Interviewer: This antibody Fv covers a leucine-bearing helix and neighbouring loops on a tail fiber assembly protein from Enterobacterales.

The target is: MLTLKNINTYKPEYYDLMPPCLYLQTEDGKDWYYHRLKFQADTLKICYDSDNVIRMASYNAEYICPPSGCSVSEVAPDEVPVGFNDLGDWIFDGAGIVARVYTAEELIAQAEALRAKLLAQATTALAPLQDAIDLDLATDAERTSLDAWKTFRVLLNRLDISTAPDIEWPVKPGRALLDGKA

The starting binder is: VH: QVQLQQSGPRLVRPSQTLSLTCAISGDGIDDYLDYWSWIRQSPSRGLEWLGRTLVTSSLSDDYAVSVKSRITVNPDTSRNQFTLQLNSVTPEDTALYYCARQPSPLSRLRNALQYWGQGTLVTVSS VL: QSALTQPASVSGSPGQSITISCTGTSSDIGGKDYVSWYQQHPDKAPKVLLYEVSKRPSGVSSRFSGSKSGNTASLTISGLQAEDQADYHCSSFTSNGVFVFGGGTKLTVL

Folding the sequences together gives this model.
């Protein structure tokens, strides 16, 4: 199995005679574009950063664009874990793909981002309901929905994010209200 | 409360495609980083997890080895539902099928199947 | 065969305690504390009873408790009641991102 380590930009010896593009080499001087052709056709190519976090993966090496400082390895298809993604949840430990273990600080940051997303959704949902109230046009269903979204927003703001990942997220109001009649 | 409502019972002939729908109420399918799963149950095999989908990435879709070549789980955010498609069925695929929610990795129940649908009995026979 | 081994049945009288075992390997039960237990009454979907070996979701009675030693997890039900008569399934969420289940245990309350 081939590994191309610590790929960075460089100027090849005959640069002035070559097409004008960005050239990449491994830490031991192997050209990326030449050596990527040596990967096996049926393997998964994984691109991972200096912390071994997998940031990009493809079965076609031509779709891998390694950022500076990243490495590329290939893994047999039957050794790719169930649940694998290239969204930063997996690492390469030198022998295989394993699940990433997040720090407490990283988990808190992820939970804060999720809360912010849900608060934005609540604000968007509240706006037309509040307009209906303000214009004395609200139905009973719209009044109920407004109270539910306000309650959801209050509960989100009261969450103790420091307990991540052991958070009890409040239930978002009303797919039942959206699916049902007023 | 979050509820998962499945389509009714289905009779499917061998070699055809089994198709089931799971509709979600009380949450949006894309509101959290939740996984949405299908499980089946038969007297001979008990509970058997089939696969799951993550709305944000199709690379995150996971399937049991036993069905991997025949199964697809598809989210549909516009209808707040997800579907099971199982191709080329045989009588061995006769089972009670459940959908289930696996909560976000940022949730207390992140390593369990928290909410289950009511079940759909699917019979595969000529 | 089921990936995890449970007894096919157990029985007890009202007020007694019973324990249901679930045995796997170092790659599932023995690897991580991702063991869950599900209660299933006849003609009903399973309902999560315990997660992460011993934790109870909101609304689950403290009569249900869990433990793990090596490759074996245990569910203990104290103060048995008639409504506890059901099927009980153990499950492990493995390091590979899959769920595996036990064969299930039928609890009879006599």
């Amino acid at each position: 199995m081939l590994t191309l380590k610590n790929i960075n930009t460089y100027k090849p010896e005959y640069y002035d005679l070559m097409p004008p593009c960005l050239y990449l080499q491994t830490e031991d001087g192997k050209d990326w574009y030449y050596h990527r052709l040596k990967f096996q056709a049926d393997t998964l190519k994984i691109c991972y950063d200096s912390d071994n976090v997998i940031r990009m993966a493809s079965y076609n090496a031509e779709y891998i664009c390694p950022p500076s400082g990243c490495s590329v390895s290939e893994v047999a298809p039957d050794e790719v874990p169930v649940g694998f993604n290239d969204l930063g949840d997996w690492i390469f430990d030198g022998a295989g793909i394993v699940a990433r273990v997040y720090t407490a600080e990283e988990l808190i940051a992820q939970a804060e981002a999720l809360r912010a997303k849900l608060l934005a959704q609540a604000t968007t949902a509240l706006a037309p309901l509040q307009d209906a109230i303000d214009l004395d046009l609200a139905t009973d269903a719209e009044r109920t929905s407004l109270d539910a979204w306000k309650t959801f927003r209050v509960l989100l703001n009261r969450l103790d994010i420091s307990t991540a990942p052991d958070i009890e997220w409040p239930v978002k109001p009303g797919r039942a209200l959206l699916d049902g009649k007023a | 409360q979050v509820q998962l409502q499945q389509s009714g019972p289905r009779l499917v002939r061998p070699s055809q495609t089994l198709s089931l729908t799971c509709a979600i109420s009380g949450d949006g399918i894309d509101d959290y980083l939740d996984y949405w799963s299908w499980i089946r149950q038969s007297p001979s095999r008990g509970l058997e997890w089939l696969g799951r989908t993550l709305v944000t990435s199709s690379l995150s879709d996971d399937y049991a080895v036993s069905v991997k070549s025949r199964i697809t789980v598809n989210p549909d955010t516009s209808r707040n539902q997800f579907t099971l498609q199982l191709n080329s069925v045989t009588p061995e695929d006769t089972a009670l099928y459940y959908c289930a929610r696996q909560p976000s990795p940022l949730s207390r129940l992140r390593n369990a199947l928290q909410y289950w649908g009511q079940g759909t009995l699917v019979t595969v026979s000529s | 065969q089921s990936a995890l081994t449970q007894p096919a049945s157990v029985s007890g009288s009202p007020g007694q305690s019973i324990t249901i075992s679930c045995t796997g390997t170092s790659s599932d039960i023995g690897g991580k504390d991702y063991v869950s237990w599900y209660q299933q009454h006849p003609d009903k979907a399973p309902k999560v009873l315990l997660y992460e070996v011993s934790k109870r979701p909101s609304g689950v009675s403290s009569r249900f408790s869990g433990s793990k030693s090596g490759n074996t997890a245990s569910l203990t039900i104290s103060g048995l009641q008639a409504e506890d008569q059901a099927d009980y399934h153990c499950s492990s969420f493995t390091s590979n991102g899959v769920f595996v289940f036990g064969g299930g245990t039928k609890l009879t309350v006599l």

Designer: Every complex here is modelled, so structures and binding outcomes are predictions rather than measurements. Numbering is sequential along each chain.

Interviewer: Hypothetically, would heavy-chain S107R make binding worse or better?

Designer: Worse, by prediction. Ser107, in CDR-H3, hydrogen-bonds backbone to backbone with target Pro165. The mutant cannot be placed reliably, so the cause is unclear.

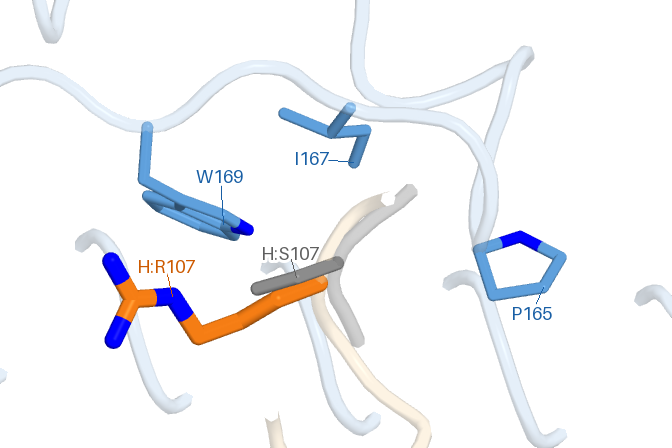
Heavy-chain S107R, old side chain gray and new orange, with target Pro165, Ile167 and Trp169 in blue. Throughout, dashed lines are the polar contacts of just the one model drawn; only those that persist from model to model count as bonds in the text.

Interviewer: Is predicted binding preserved, improved or reduced following heavy-chain R108K?

Designer: Improved, making this the current lead. Like arginine, this CDR-H3 lysine forms a salt bridge with target Glu168, rests against Asp166 and bonds to Ile167 through the backbone. Those unchanged contacts don't explain the gain.

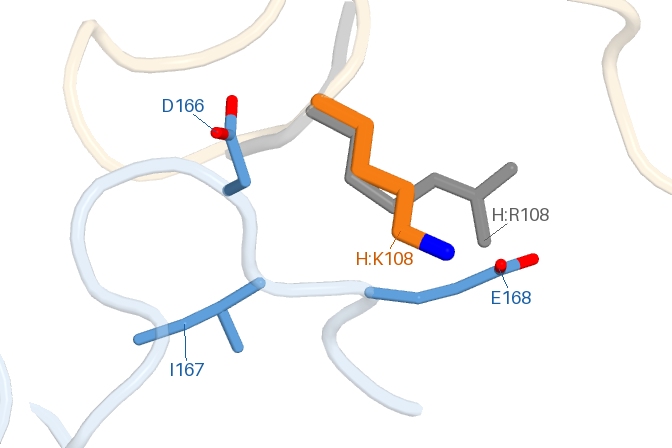
Heavy-chain R108K with target Asp166, Ile167 and Glu168.

Interviewer: Would heavy-chain S107R, added now, bind less well than the current lead?

Designer: Yes, far less well in the prediction. Serine still makes its backbone bond to target Pro165, while the mutant again has no dependable placement.

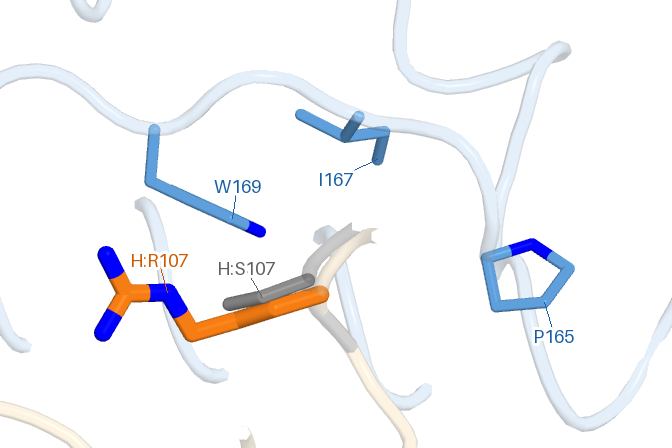
Heavy-chain S107R with target Pro165, Ile167 and Trp169.

Interviewer: Do heavy-chain S58K and L106Y strengthen the modelled hold?

Designer: No, predicted binding gets much weaker. Ser58, in CDR-H2, has no lasting contact, but Leu106, in CDR-H3, lies against target Gln110 and Leu114, its backbone bonded to Trp169. The mutant's position is uncertain, and this pair alone cannot assign blame.

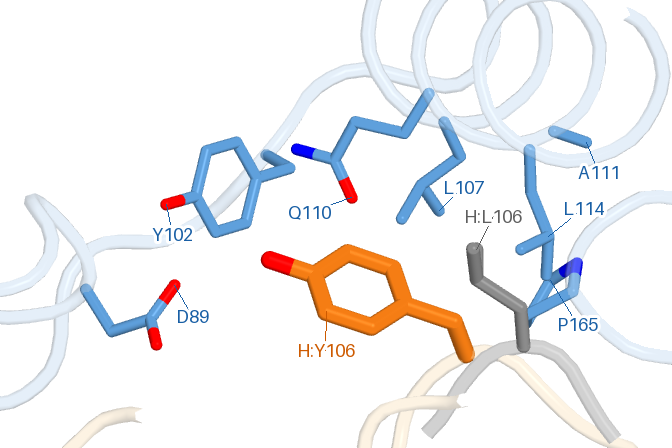
Heavy-chain L106Y, overlaid on the earlier design's pose, with target Gln110, Leu114 and Pro165.

Interviewer: I'm considering ordering heavy-chain G26K, Y32H and S107R with light-chain G97A. Better or worse than the current lead?

Designer: Much worse; predicted binding drops, with no trustworthy placement. Heavy-chain Tyr32, in CDR-H1, covers target Leu114 and Leu118 and hydrogen-bonds to the Pro170 backbone, while both glycines only graze the target. Histidine may cover those leucines poorly, but S107R alone already hurts this lead.

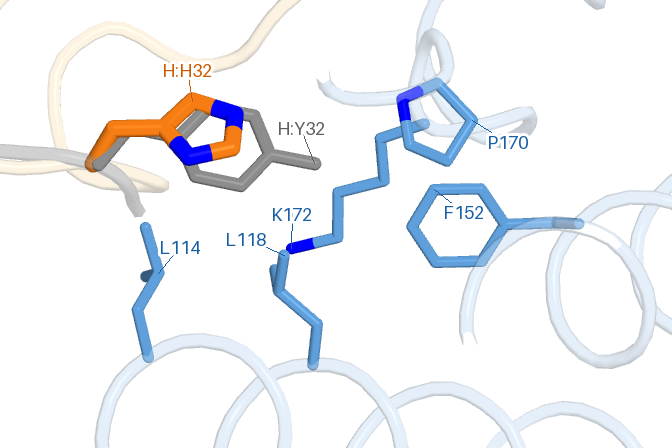
Heavy-chain Y32H with target Leu114, Leu118 and Pro170.

Interviewer: Say whether heavy-chain L106Y alone raises predicted binding.

Designer: It doesn't; it lowers it sharply. No reliable complex emerges, but I infer that leucine's space against target Gln110 and Leu114 doesn't suit a larger, rigid ring.

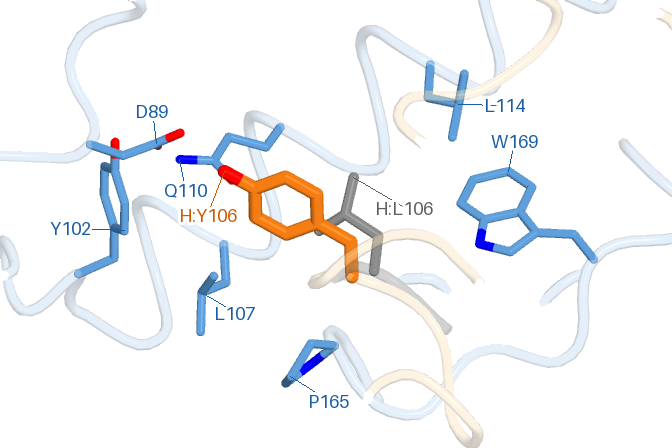
Heavy-chain L106Y, overlaid on the earlier design's pose, with target Gln110, Leu114 and Trp169.

Interviewer: Would heavy-chain P105T make binding worse or better?

Designer: Worse, as modelled. Either residue at this CDR-H3 position just brushes target Pro165. Elsewhere, heavy-chain Asp27 and Asn80 lose hydrogen bonds to target Lys172 and Arg175, respectively. Threonine may give up proline's rigidity without adding a useful contact.

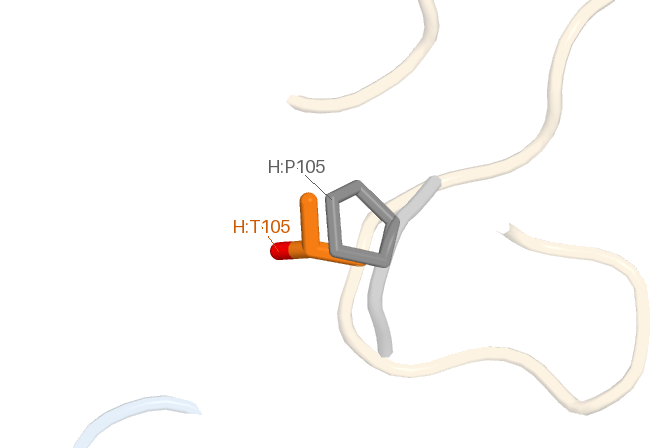
Heavy-chain P105T, with no target residue near enough to draw.

Interviewer: Is predicted binding preserved, improved or reduced following heavy-chain P105R?

Designer: Improved, and this becomes the current lead. Where proline hardly reaches the target, arginine forms a salt bridge with its Asp89, lies against Tyr102 and hydrogen-bonds to Gln110. Length and positive charge probably matter. Heavy-chain Tyr35 and Ser60 also gain bonds to the backbone of target Gly83 and Phe84, though heavy-chain Leu106 leaves target Leu114.

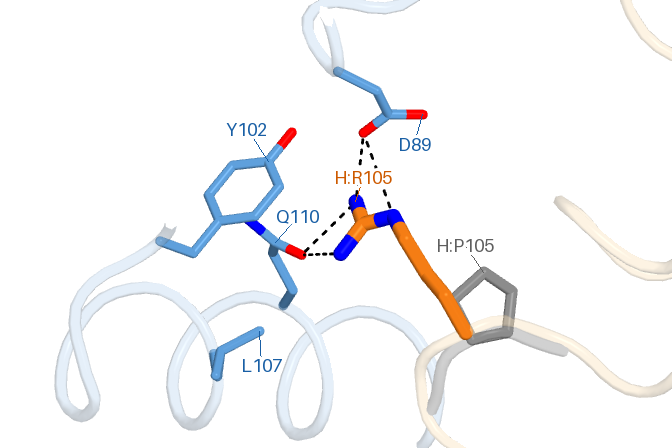
Heavy-chain P105R with target Asp89, Tyr102 and Gln110.

Interviewer: Would the heavy-chain R105N mutant bind less well than the current lead?

Designer: Yes, far less well, by prediction. Short, neutral asparagine gives up target Asp89, Tyr102 and Gln110 and merely skims Pro165. Polarity alone seems insufficient.

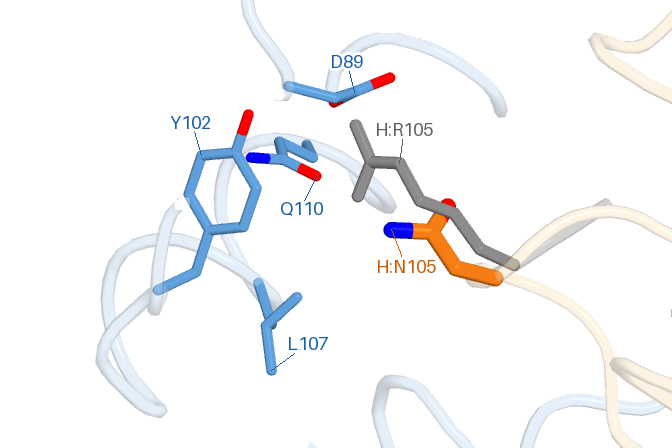
Heavy-chain R105N with target Asp89, Tyr102 and Gln110.

Interviewer: Do heavy-chain L33M, L54F and T56K with light-chain V98S strengthen the hold?

Designer: Yes, predicted binding strengthens, and all four carry forward. In CDR-H2, Phe54 settles against target Leu87, which leucine only grazed, a plausible hydrophobic gain. Heavy-chain Lys56, however, approaches the like charge of target Lys117. Heavy-chain Met33 stays peripheral, and light-chain Ser98 loses valine's faint touch on target Val82. Heavy-chain Ser60 takes over from Tyr35 and Asp62 in bonding to target Gly83. No single mutation can take the credit.

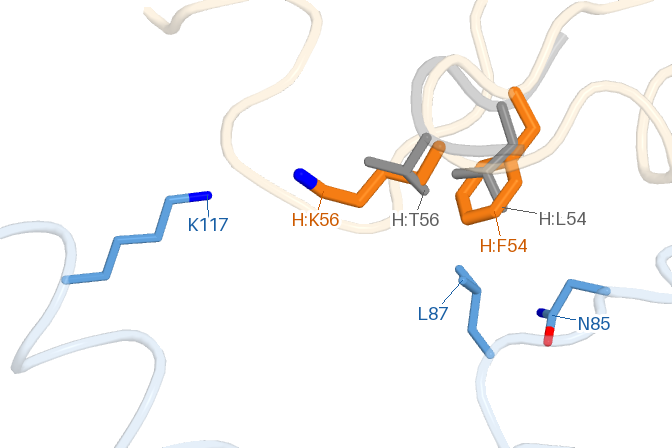
Heavy-chain L54F and T56K with target Asn85, Leu87 and Lys117.

Interviewer: Suppose I order heavy-chain M33D with light-chain G97R. Should I expect better or worse binding?

Designer: Worse; expected binding drops. Light-chain Arg97, in CDR-L3, adds packing against target Val82 and Gly83, but heavy-chain Ser57 and Ser60 lose contacts with target Asn85 and Gly83. Heavy-chain Asp33 loses methionine's slight contact with target Leu87 and Asp89. Repulsion from Asp89 is possible, though neither mutation is isolated.

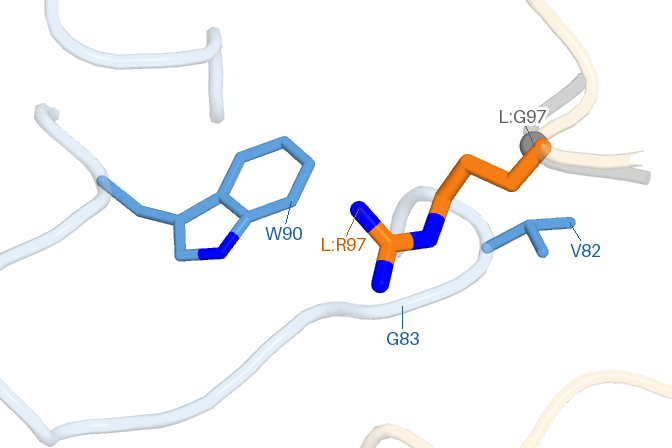
Light-chain G97R with target Val82, Gly83 and Trp90.

Interviewer: Say whether heavy-chain D27L, G28D, D30G and L59F raise predicted binding.

Designer: They don't; they lower it. In CDR-H1, Leu27 loses aspartate's bond to the target Lys172 backbone, Asp28 gains a salt bridge to that lysine, and position 30 stays marginal. In CDR-H2, Phe59 keeps leucine's contacts with target Ala57, Tyr59, Phe84 and Asp86, adding Leu44. The contacts don't reveal which mutation outweighs these gains.

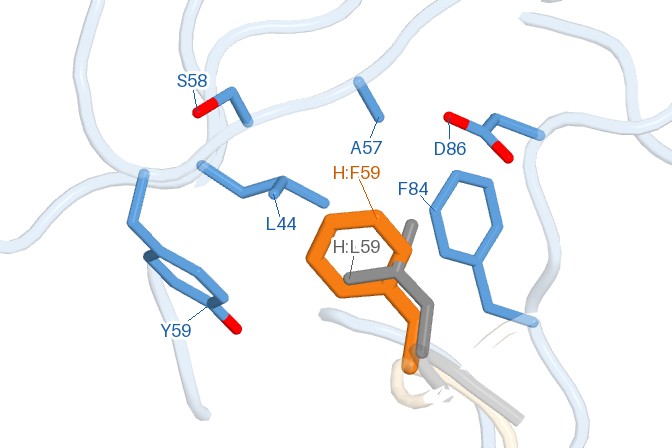
Heavy-chain L59F with target Leu44, Ala57, Tyr59 and Phe84.

Interviewer: Hypothetically, would heavy-chain S57L with R105N make binding worse or better?

Designer: Far worse, as computed. Asn105 loses arginine's links to target Asp89 and Gln110, while Leu57, in CDR-H2, keeps target Leu87 but loses Asn85. R105N is costly alone, so it probably explains much of this.

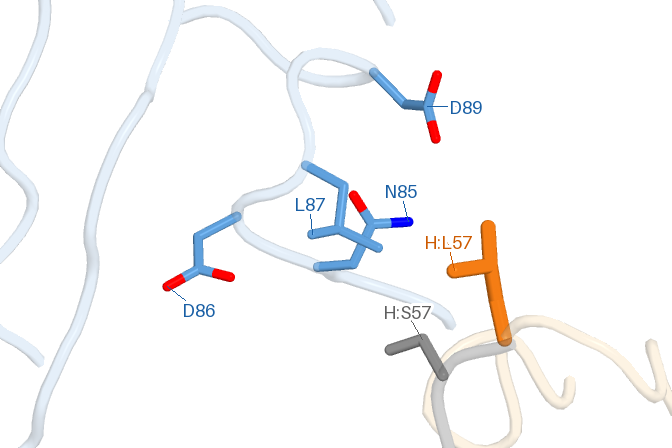
Heavy-chain S57L with target Asn85, Asp86 and Leu87.

Interviewer: Is predicted binding preserved, improved or reduced following heavy-chain R110L?

Designer: Reduced. Arg110, in CDR-H3, rests on target Pro165, hydrogen-bonds to its backbone and pairs with Asp166. Leucine's side chain has neither charge nor hydrogen-bond donors, and keeps no stable contact.

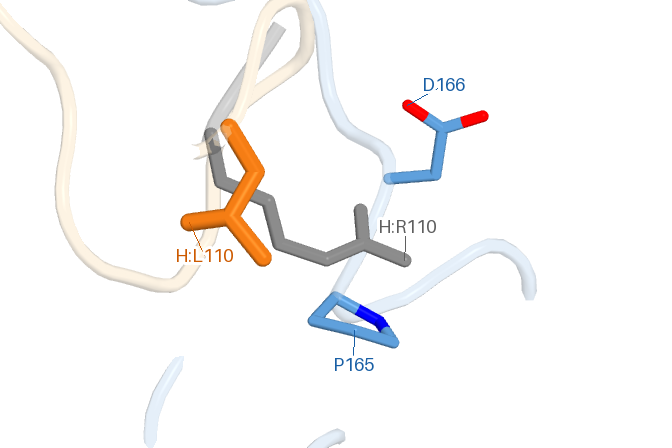
Heavy-chain R110L with target Pro165 and Asp166.

Interviewer: Would heavy-chain S58K with S107R bind less well than the current lead?

Designer: No, it is predicted to bind better, and both are kept. Lys58, like serine, has no lasting contact, and Arg107 retains the backbone bond to target Pro165. Heavy-chain Leu106 gains packing against target Ala111 and Pro165. Since S107R hurts earlier leads, its effect may depend on Lys58 or the intervening mutations; the contacts don't settle which.

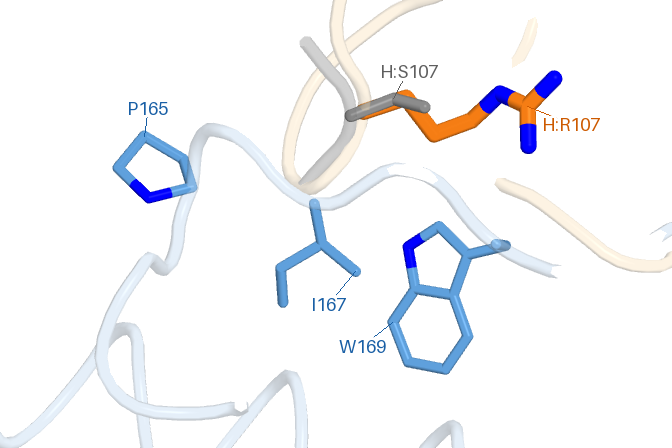
Heavy-chain S107R with target Pro165, Ile167 and Trp169.

Interviewer: Which design comes out best overall?

Designer: That mutant, which has a confidently modelled interface and far better predicted binding than the start. It carries heavy-chain L33M, L54F, T56K, S58K, P105R, S107R and R108K, plus light-chain V98S.

Its sequence is: VH: QVQLQQSGPRLVRPSQTLSLTCAISGDGIDDYMDYWSWIRQSPSRGLEWLGRTFVKSKLSDDYAVSVKSRITVNPDTSRNQFTLQLNSVTPEDTALYYCARQPSRLRKLRNALQYWGQGTLVTVSS VL: QSALTQPASVSGSPGQSITISCTGTSSDIGGKDYVSWYQQHPDKAPKVLLYEVSKRPSGVSSRFSGSKSGNTASLTISGLQAEDQADYHCSSFTSNGSFVFGGGTKLTVL

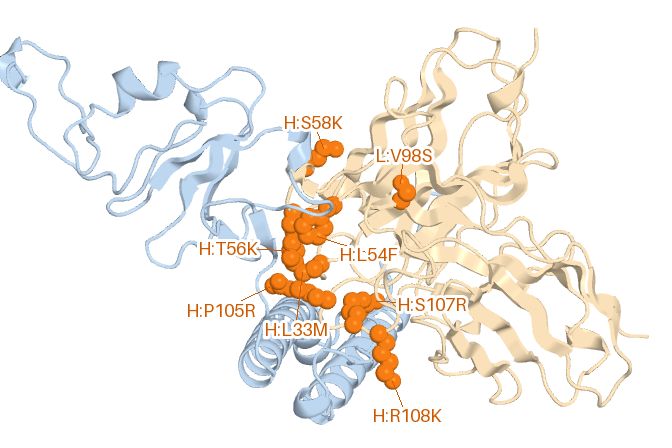
The whole final complex, target pale blue and binder pale orange, with side chains that differ from the start as orange spheres.

Interviewer: What does this target want from a binder?

Designer: The predictions favor long, positive CDR-H3 side chains facing its acidic residues: Arg105 for target Asp89, Lys108 for Glu168 and Arg110 for Asp166. That loop also pairs its backbone with target Pro165 and Ile167 and sets its own Leu106 against the helix.

Around it, the favored heavy chain places Tyr32 on target Leu114, Leu118 and Trp169, and acidic Asp27 and Asp31 at target Lys172. Hydrophobic heavy-chain Phe54 and Leu59 cover target Leu87 and the patch around Phe84, with heavy-chain Ser60 bonding to the nearby backbone.

The predictions argue against tyrosine at heavy-chain 106, short polar residues at 105 and leucine at 110. They favor arginine at 107 only alongside the other final mutations, and they don't reward added contacts automatically.